The target is a DUF1826 domain-containing protein from Brevundimonas sp.

Target sequence: MLLAIAPTTPSSLVVSGDAPSVVAELARDEVAAVVWTRPNPCVDEGYPAYAEPMRDEWRGLPSWLEADLELLSGLVRIATGVVEVRVRLETAIERTCPRFHQDAVRLRLLTTYRGPGVEWTCASGQGPIGQAGTGAVVLMKGRDWPTRARPLLHRSPKASRARPRWVLALDPVTPVRPAQS

Starting minibinder sequence: SVEIFPRKPSDSDSSSSDEGNELIVRFPEGEEGDNDAAVLAYKQFLRLQGLEVPKSLTDDELLALARKFIDSVFN

The two are predicted to dock like this:
């Protein structure tokens, strides 16, 4: 089949779907990222999205956020097999990561509860910029992905005090690696 | 079952670039954790179809459906 010849080099294919099963596409070497298009699960208008859990005063999360963390961490586990997922919830009032880049992780899951989603482009940095909708879930292979994919570059979109972003990032927790020379 | 808890910051009290706002989600090791993740994904798939898990299902029946759902996706 002639179509099977095209991906002889790492590719930047982004596969979108409307169900969490799109995560399975990460098993394909040519897929750099998947996008699950979903309704934004955030129901809080006034939840202190700008407030962070106190390190020594953990008070739990709203039910919708707790459920979403469990679901999305489950997708990361399905994709990577890890038992722990590191979660960061950030509020951004300015563009925090303006350069297109790829992170030194196995996989990064991003979703944005308020404001615009992550932007991406192909590895060459040339070409159209894709962008996730608010609430959409993006799982991007990082530099440490086992098959050495040449994945997407991504960056944060514009944010401002008038239009802040509330962003969730999930990374698999990997064992400490020995030092490399 | 799945646990969510804050990540303890580094004990370095002066120069830590710690992640004081990080949480950890931990799954049971092995098959139990795989089952938990599968059930969560399957429930979300049903919600997207406008469905709920029937209340008459036992936990074992739900798990069987969730595993079948995952297997159909990955195989």

All structures and outcomes described here are computed, not measured, with each effect judged at the predicted binding interface.

## Candidate 1: Phe27→Leu

The predicted consequence of Phe27→Leu for complex formation is a large loss. Binder Phe27, in the loop after strand 2, lies against target Ser73, Gly74 and Arg77 and forms a backbone hydrogen bond with Val83. With leucine, no reliable complex is modelled, suggesting that this helical surface needs the broad aromatic ring. The starting sequence remains the working design.

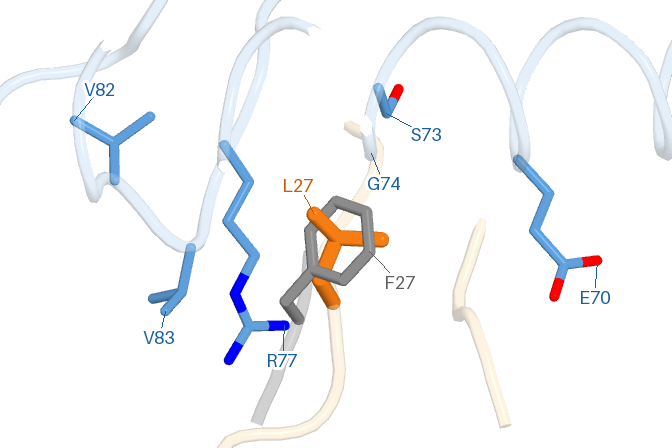
Phe27→Leu, with the old side chain in gray, the new one in orange, and target residues, including Ser73, Gly74, Arg77 and Val83, in blue. Here and below, any dashes link polar atoms that lie close in one sampled model; only those that persist from model to model count as bonds in the text.

## Candidate 2: Ala37→Leu

What Ala37→Leu produces is much weaker predicted binding. In binder helix 1, Ala37 rests on target Gly74 and Ile78. Leucine keeps both partners, but binder Gly30 and Gly33 lose their backbone hydrogen bonds to target Arg77, and binder Gln44 leaves target Trp36. The larger side chain probably wedges the closely fitted helices apart.

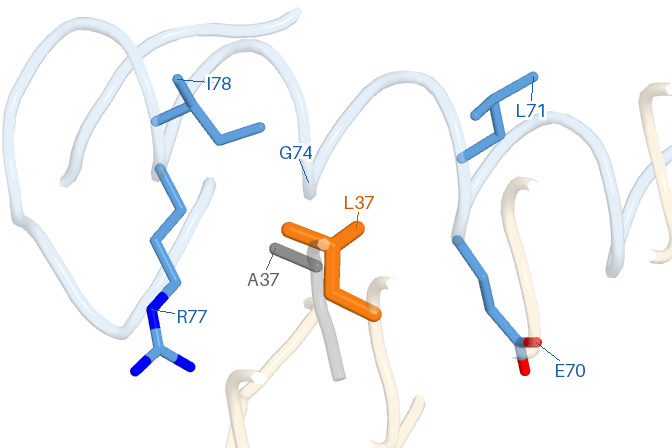
Ala37→Leu beside target Gly74, Arg77 and Ile78.

## Candidate 3: Asn21→Asp

With Asn21→Asp, the binder is predicted to hold the target about as well as the working design does. This loop asparagine only grazes target Glu52 and Val87 to Leu89. Aspartate settles against target Pro53 and Met54 and hydrogen-bonds to the Met54 backbone. These new contacts bring no net benefit, and the swap is not kept.

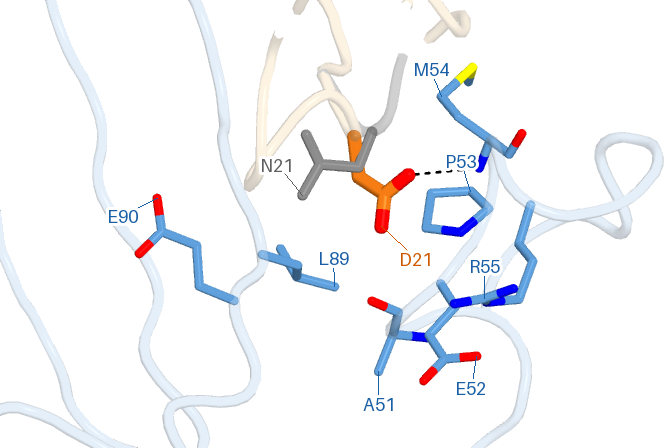
Asn21→Asp near target Glu52, Pro53, Met54 and Leu89.

## Candidate 4: Leu40→Gln

For Leu40→Gln, the computed effect on complex formation is a loss. Either side chain reaches target Glu70 from binder helix 1. Binder Gln44 gains target Ala67, and binder Phe45 and Phe69 gain target Pro20. However, binder Ile4 loses target Glu70, and binder Ala37 lifts off target Gly74 and Ile78. Leucine may seat the helix better than polar glutamine does.

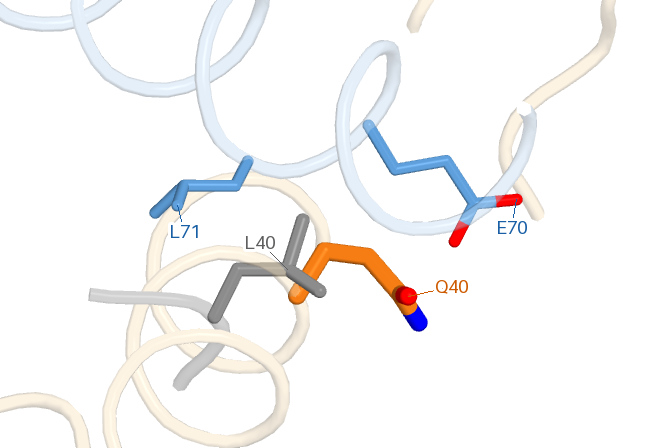
Leu40→Gln with target Glu70 and Leu71.

## Candidate 5: Arg26→Asn

Arg26→Asn produces far weaker binding in the prediction. Arg26, on binder strand 2, lies along target Glu84 and forms a salt bridge with it. Asparagine is shorter and uncharged, and this candidate cannot be placed on the target with confidence. Loss of the charge pair is a likely cause.

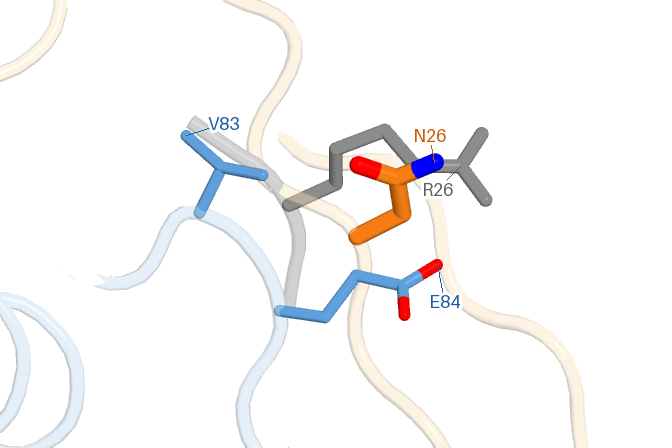
Arg26→Asn next to target Val83 and Glu84.

## Candidate 6: Phe27→Val

Carrying Phe27→Val, the binder is expected to bind much more loosely. Small, branched valine replaces the ring that covers target Ser73, Gly74 and Arg77, and no dependable binding arrangement emerges. Together with the leucine result, this suggests that hydrophobicity alone is insufficient here and that size and shape matter.

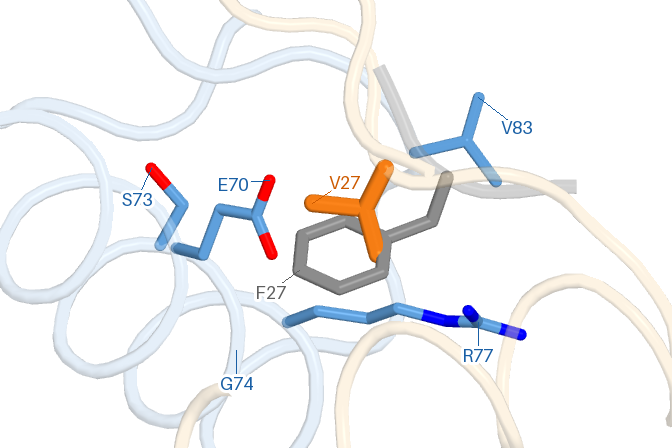
Phe27→Val among target Ser73, Gly74, Arg77 and Val83.

## Candidate 7: Leu23→His

The modelled consequence of Leu23→His is a large loss in complex formation. Leu23, on binder strand 2, nestles against target Trp58 and Leu61 while its backbone pairs with target Val87. With histidine, the binder's placement becomes uncertain. A polar ring probably suits this hydrophobic patch poorly and may also unsettle the strand pairing.

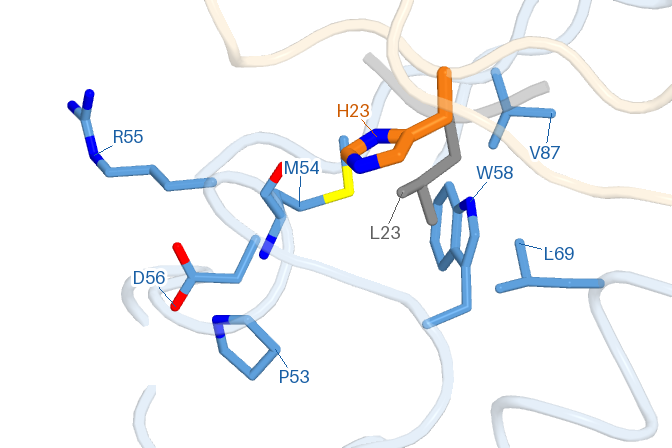
Leu23→His with target Met54, Trp58, Leu69 and Val87.

## Candidate 8: Gly30→Gln

What Gly30→Gln yields is much weaker predicted binding. Gly30, in the binder loop leading into helix 1, hydrogen-bonds through its backbone to target Arg77. The glutamine version gives no convincing complex. Glycine allows backbone angles that other residues disfavor, and the loop may need that freedom to wrap around the arginine.

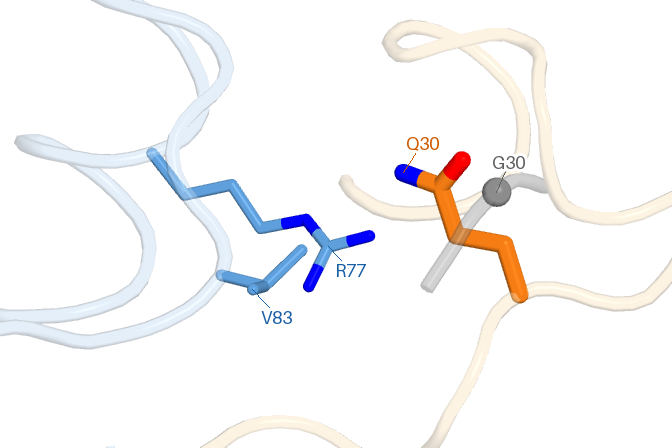
Gly30→Gln near target Arg77 and Val83.

## Candidate 9: Pro9→Ser

With Pro9→Ser, predicted binding is about the same as for the working design. Neither residue makes a lasting target contact from this binder loop, so the rigidity of proline appears to matter little to the interface. The swap is not carried forward.

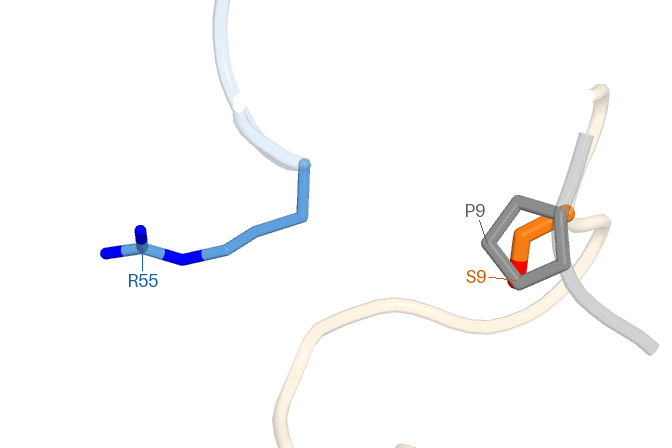
Pro9→Ser shown with target Arg55.

## Candidate 10: Ala37→His

For complex formation, Ala37→His means a large predicted loss. Alanine fits against target Gly74 and Ile78, whereas histidine meets Arg77 and Gly81 as the binder moves. Binder Val2 replaces Ile4 against target Glu70, and binder Gly30 and Gly33 lose their hydrogen bonds to target Arg77. Leucine breaks the same bonds, which points to bulk as the shared problem.

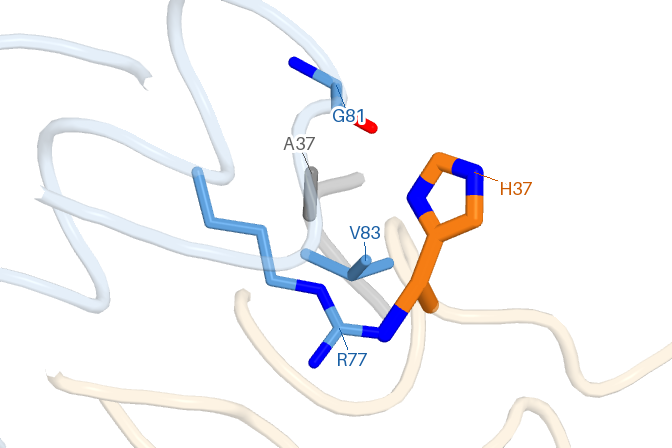
Ala37→His with target Arg77, Gly81 and Val83, the previous binder superimposed on the new pose.

## Candidate 11: Gly30→Glu

Gly30→Glu gives far weaker modelled binding. Glutamate finds no stable partner, and the binder shifts. Target Arg77 loses its backbone hydrogen bonds with binder positions 30 and 33, along with its salt bridge to binder Asp34. New contacts, including a salt bridge from binder Asp18 to target Arg88, do not compensate. Both neutral and acidic replacements fare badly, consistent with a need for glycine itself.

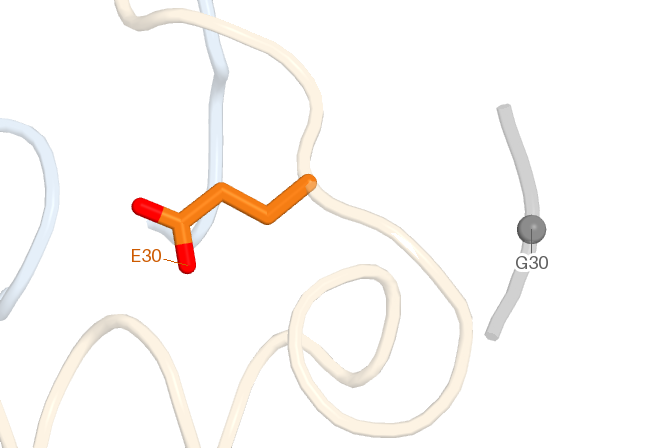
Gly30→Glu, with the previous binder superimposed on the new pose and no target residue near enough to draw.

## Candidate 12: Leu48→Met

A binder bearing Leu48→Met is predicted to bind much like the working design. In binder helix 1, both residues lean on target Trp36. Their similar size and hydrophobicity probably make them interchangeable here, and leucine is retained.

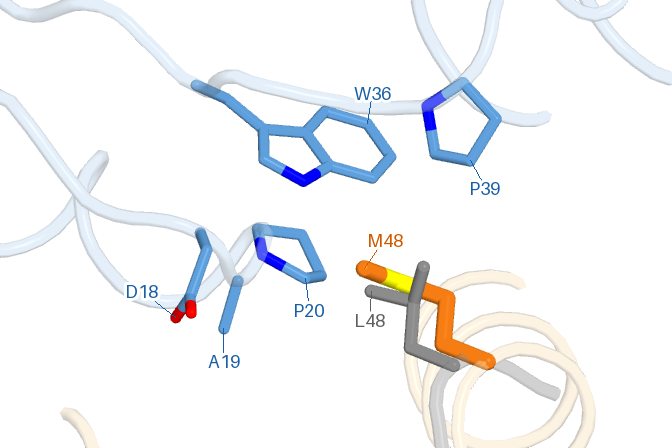
Leu48→Met near target Pro20, Trp36 and Pro39.

## Candidate 13: Val73→Asn

The predicted consequence of Val73→Asn for complex formation is a gain. Val73, in binder helix 2, sits against target Ser21. Asparagine only brushes target Ser21 and Ala24, while the neighboring binder Phe74 gains contact with Ser21. A polar residue may suit this edge of the interface and let the phenylalanine settle closer. Asn73 enters the working design.

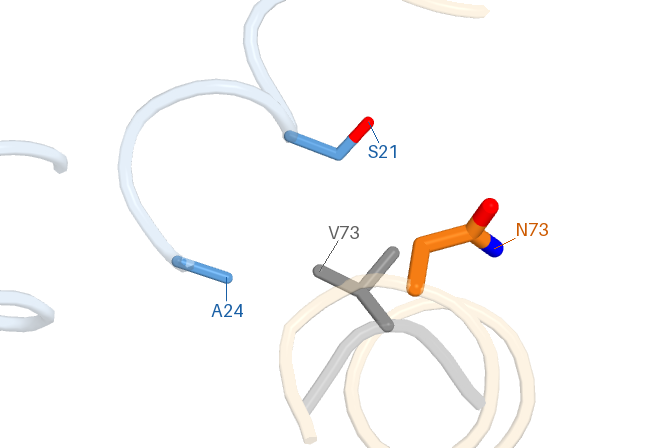
Val73→Asn beside target Ser21 and Ala24.

## Candidate 14: Glu29→Ile

What Glu29→Ile produces is much weaker computed binding. Glu29, in the binder loop after strand 2, rests on target Val83, which isoleucine scarcely reaches despite being more hydrophobic. Farther away, binder Ile4 loses target Glu66, Leu69 and Glu70. Branching near the backbone may distort the loop, although the contacts do not establish why the effect travels so far.

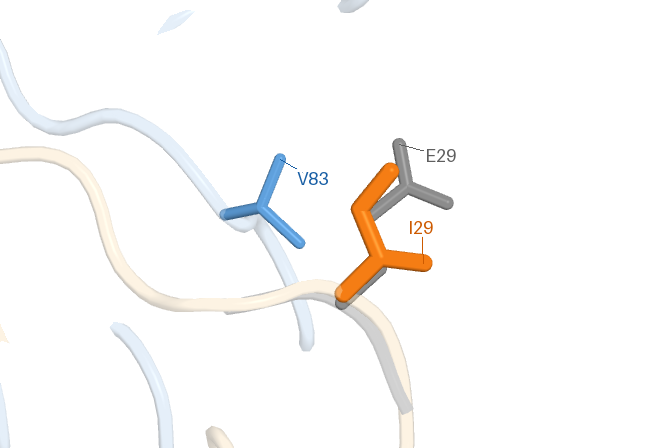
Glu29→Ile with target Val83.

## Candidate 15: Arg47→Lys

With Arg47→Lys, the binder is predicted to bind more tightly. The swap preserves a positive charge in binder helix 1, and neither side chain touches the target consistently at this stage, so the contacts do not explain the improvement. Lys47 joins Asn73 in the working design.

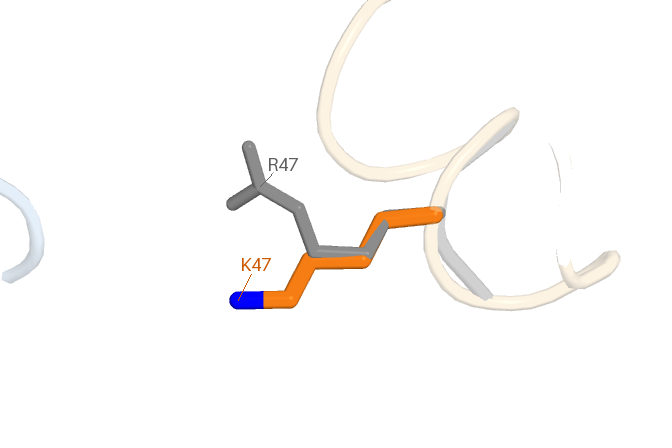
Arg47→Lys, with no target residue close enough to be shown.

## Candidate 16: Arg26→Asp

For Arg26→Asp, the expected effect on complex formation is a large loss. The swap replaces the salt-bridge partner of target Glu84 with a like charge, and no trustworthy pose results. Because neutral asparagine also fares badly, losing arginine's charge and reach may be explanation enough, with repulsion a possible further cost.

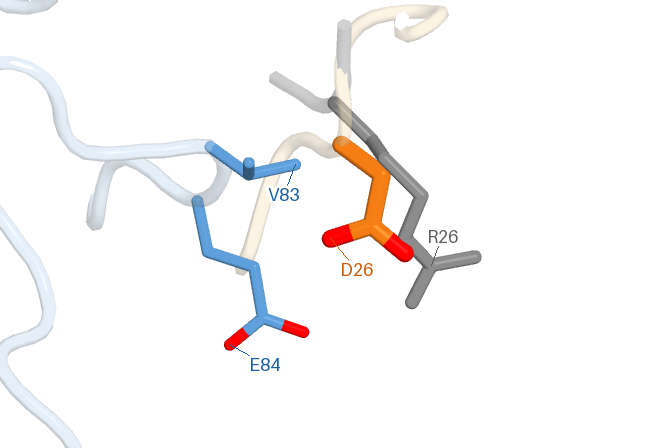
Arg26→Asp alongside target Val83 and Glu84.

## Candidate 17: Gln44→Gly

Gln44→Gly produces tighter predicted binding. Gln44, in binder helix 1, contacts target Trp36 and Leu71, whereas glycine only skims Ala67, Glu70 and Leu71. The binder repositions: its Pro28 backbone hydrogen-bonds to target Arg77, its Ala37 meets the same arginine, and its Ala41 reaches target Leu71. In exchange, binder Ile4 leaves target Glu66 and Leu69, and binder Pro6 leaves target Trp58.

Glycine usually destabilizes a helix, but removing this side chain plausibly lets helix 1 lie more snugly on the target. Gly44 is added to the working design.

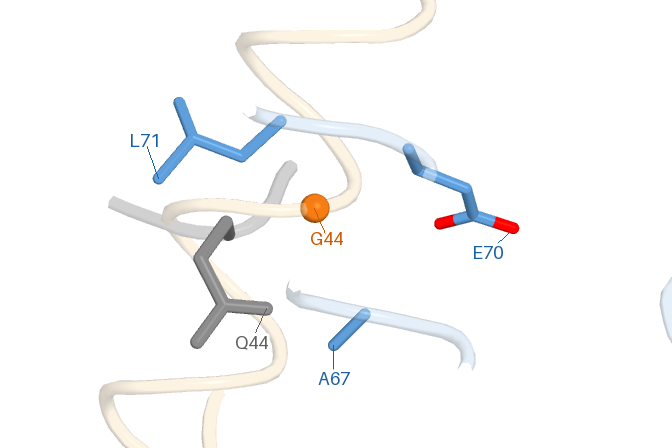
Gln44→Gly with target Ala67, Glu70 and Leu71, the previous binder overlaid on the new pose.

## Candidate 18: Gly33→Phe

With Gly33→Phe, the binder is modelled as binding far more loosely. In the working design, Gly33 of helix 1 makes only glancing contact with target Arg77. Phenylalanine presses on target Arg77 and Ile78 and displaces the binder. Binder Ile4, Pro6 and Leu23 recover earlier contacts, but binder Pro28 and Gly30 lose their hydrogen bonds to target Arg77, and binder Glu29 leaves target Val83. Bulk near this arginine again seems to cost more than the added packing returns, and the swap is dropped.

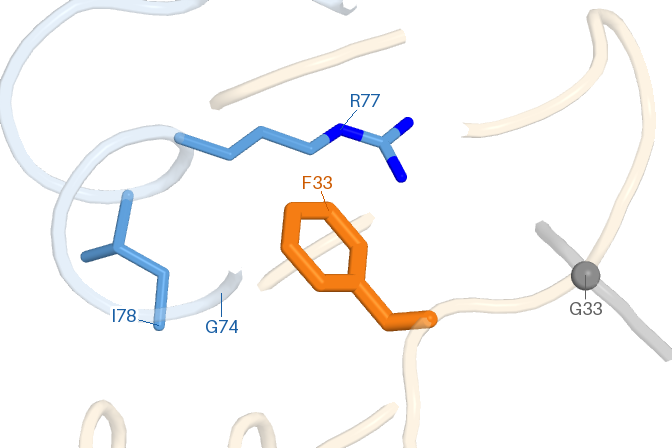
Gly33→Phe with target Gly74, Arg77 and Ile78, the previous binder overlaid on the new pose.

## The final design

The best design overall is candidate 17, which carries Gln44→Gly/Arg47→Lys/Val73→Asn. It is predicted to bind far better than the starting binder, and its interface is modelled with confidence.

Final sequence: SVEIFPRKPSDSDSSSSDEGNELIVRFPEGEEGDNDAAVLAYKGFLKLQGLEVPKSLTDDELLALARKFIDSNFN

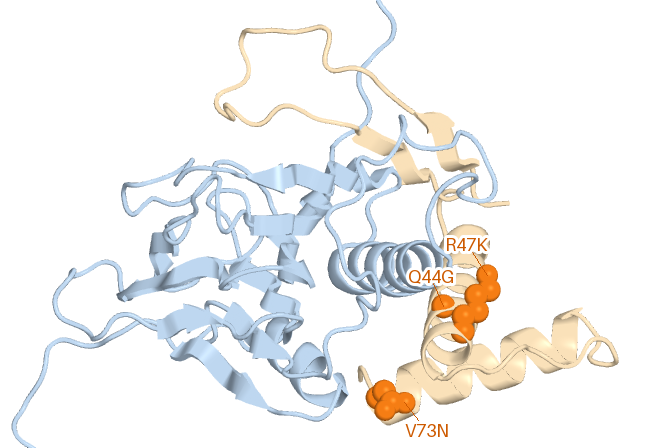
The whole final complex, with the target in pale blue, the binder in pale orange and the side chains that differ from the start as orange spheres.

## What this target wants from a binder

The predictions favor a binder strand paired along the target's own, with the backbones of binder Leu23, Val25 and Phe27 bonded to target Val87, Val85 and Val83, respectively. The preferred binder side chains are a hydrophobic leucine at 23 against target Met54 and Trp58, a long, positive arginine at 26 for target Glu84, and an aromatic ring at 27 over target Ser73 and Arg77.

They also favor a close fit around target Arg77, which in the final model is held by the backbones of binder Pro28 and Gly30 and by a salt bridge with binder Asp34. Among the residues tried, the binder does best with glutamate at 29, glycine at 30 and 33, and alanine at 37.

Farther along binder helix 1, the favored residues are leucine at 40, glycine at 44 and lysine at 47. In the final pose, Lys47 forms a salt bridge with target Glu70, a contact not seen when it is first introduced. Binder Ala41 and Phe45 cover target Leu71, and binder Leu48 now lies against target Trp64, Ala67 and Asp68. Near the binder's C terminus, polar Asn73 makes a backbone hydrogen bond with target Ser21, while binder Phe74, never itself varied, fills a hydrophobic patch of target Pro20, Val23 and Leu75.

The predictions argue against a polar residue at binder position 23 or 40, a short neutral or acidic one at 26, a smaller aliphatic one at 27, isoleucine at 29, and added bulk at 30, 33 or 37. Extra contacts alone are a poor guide, since every candidate that gains them while giving up backbone hydrogen bonds to target Arg77 is predicted to bind far more weakly.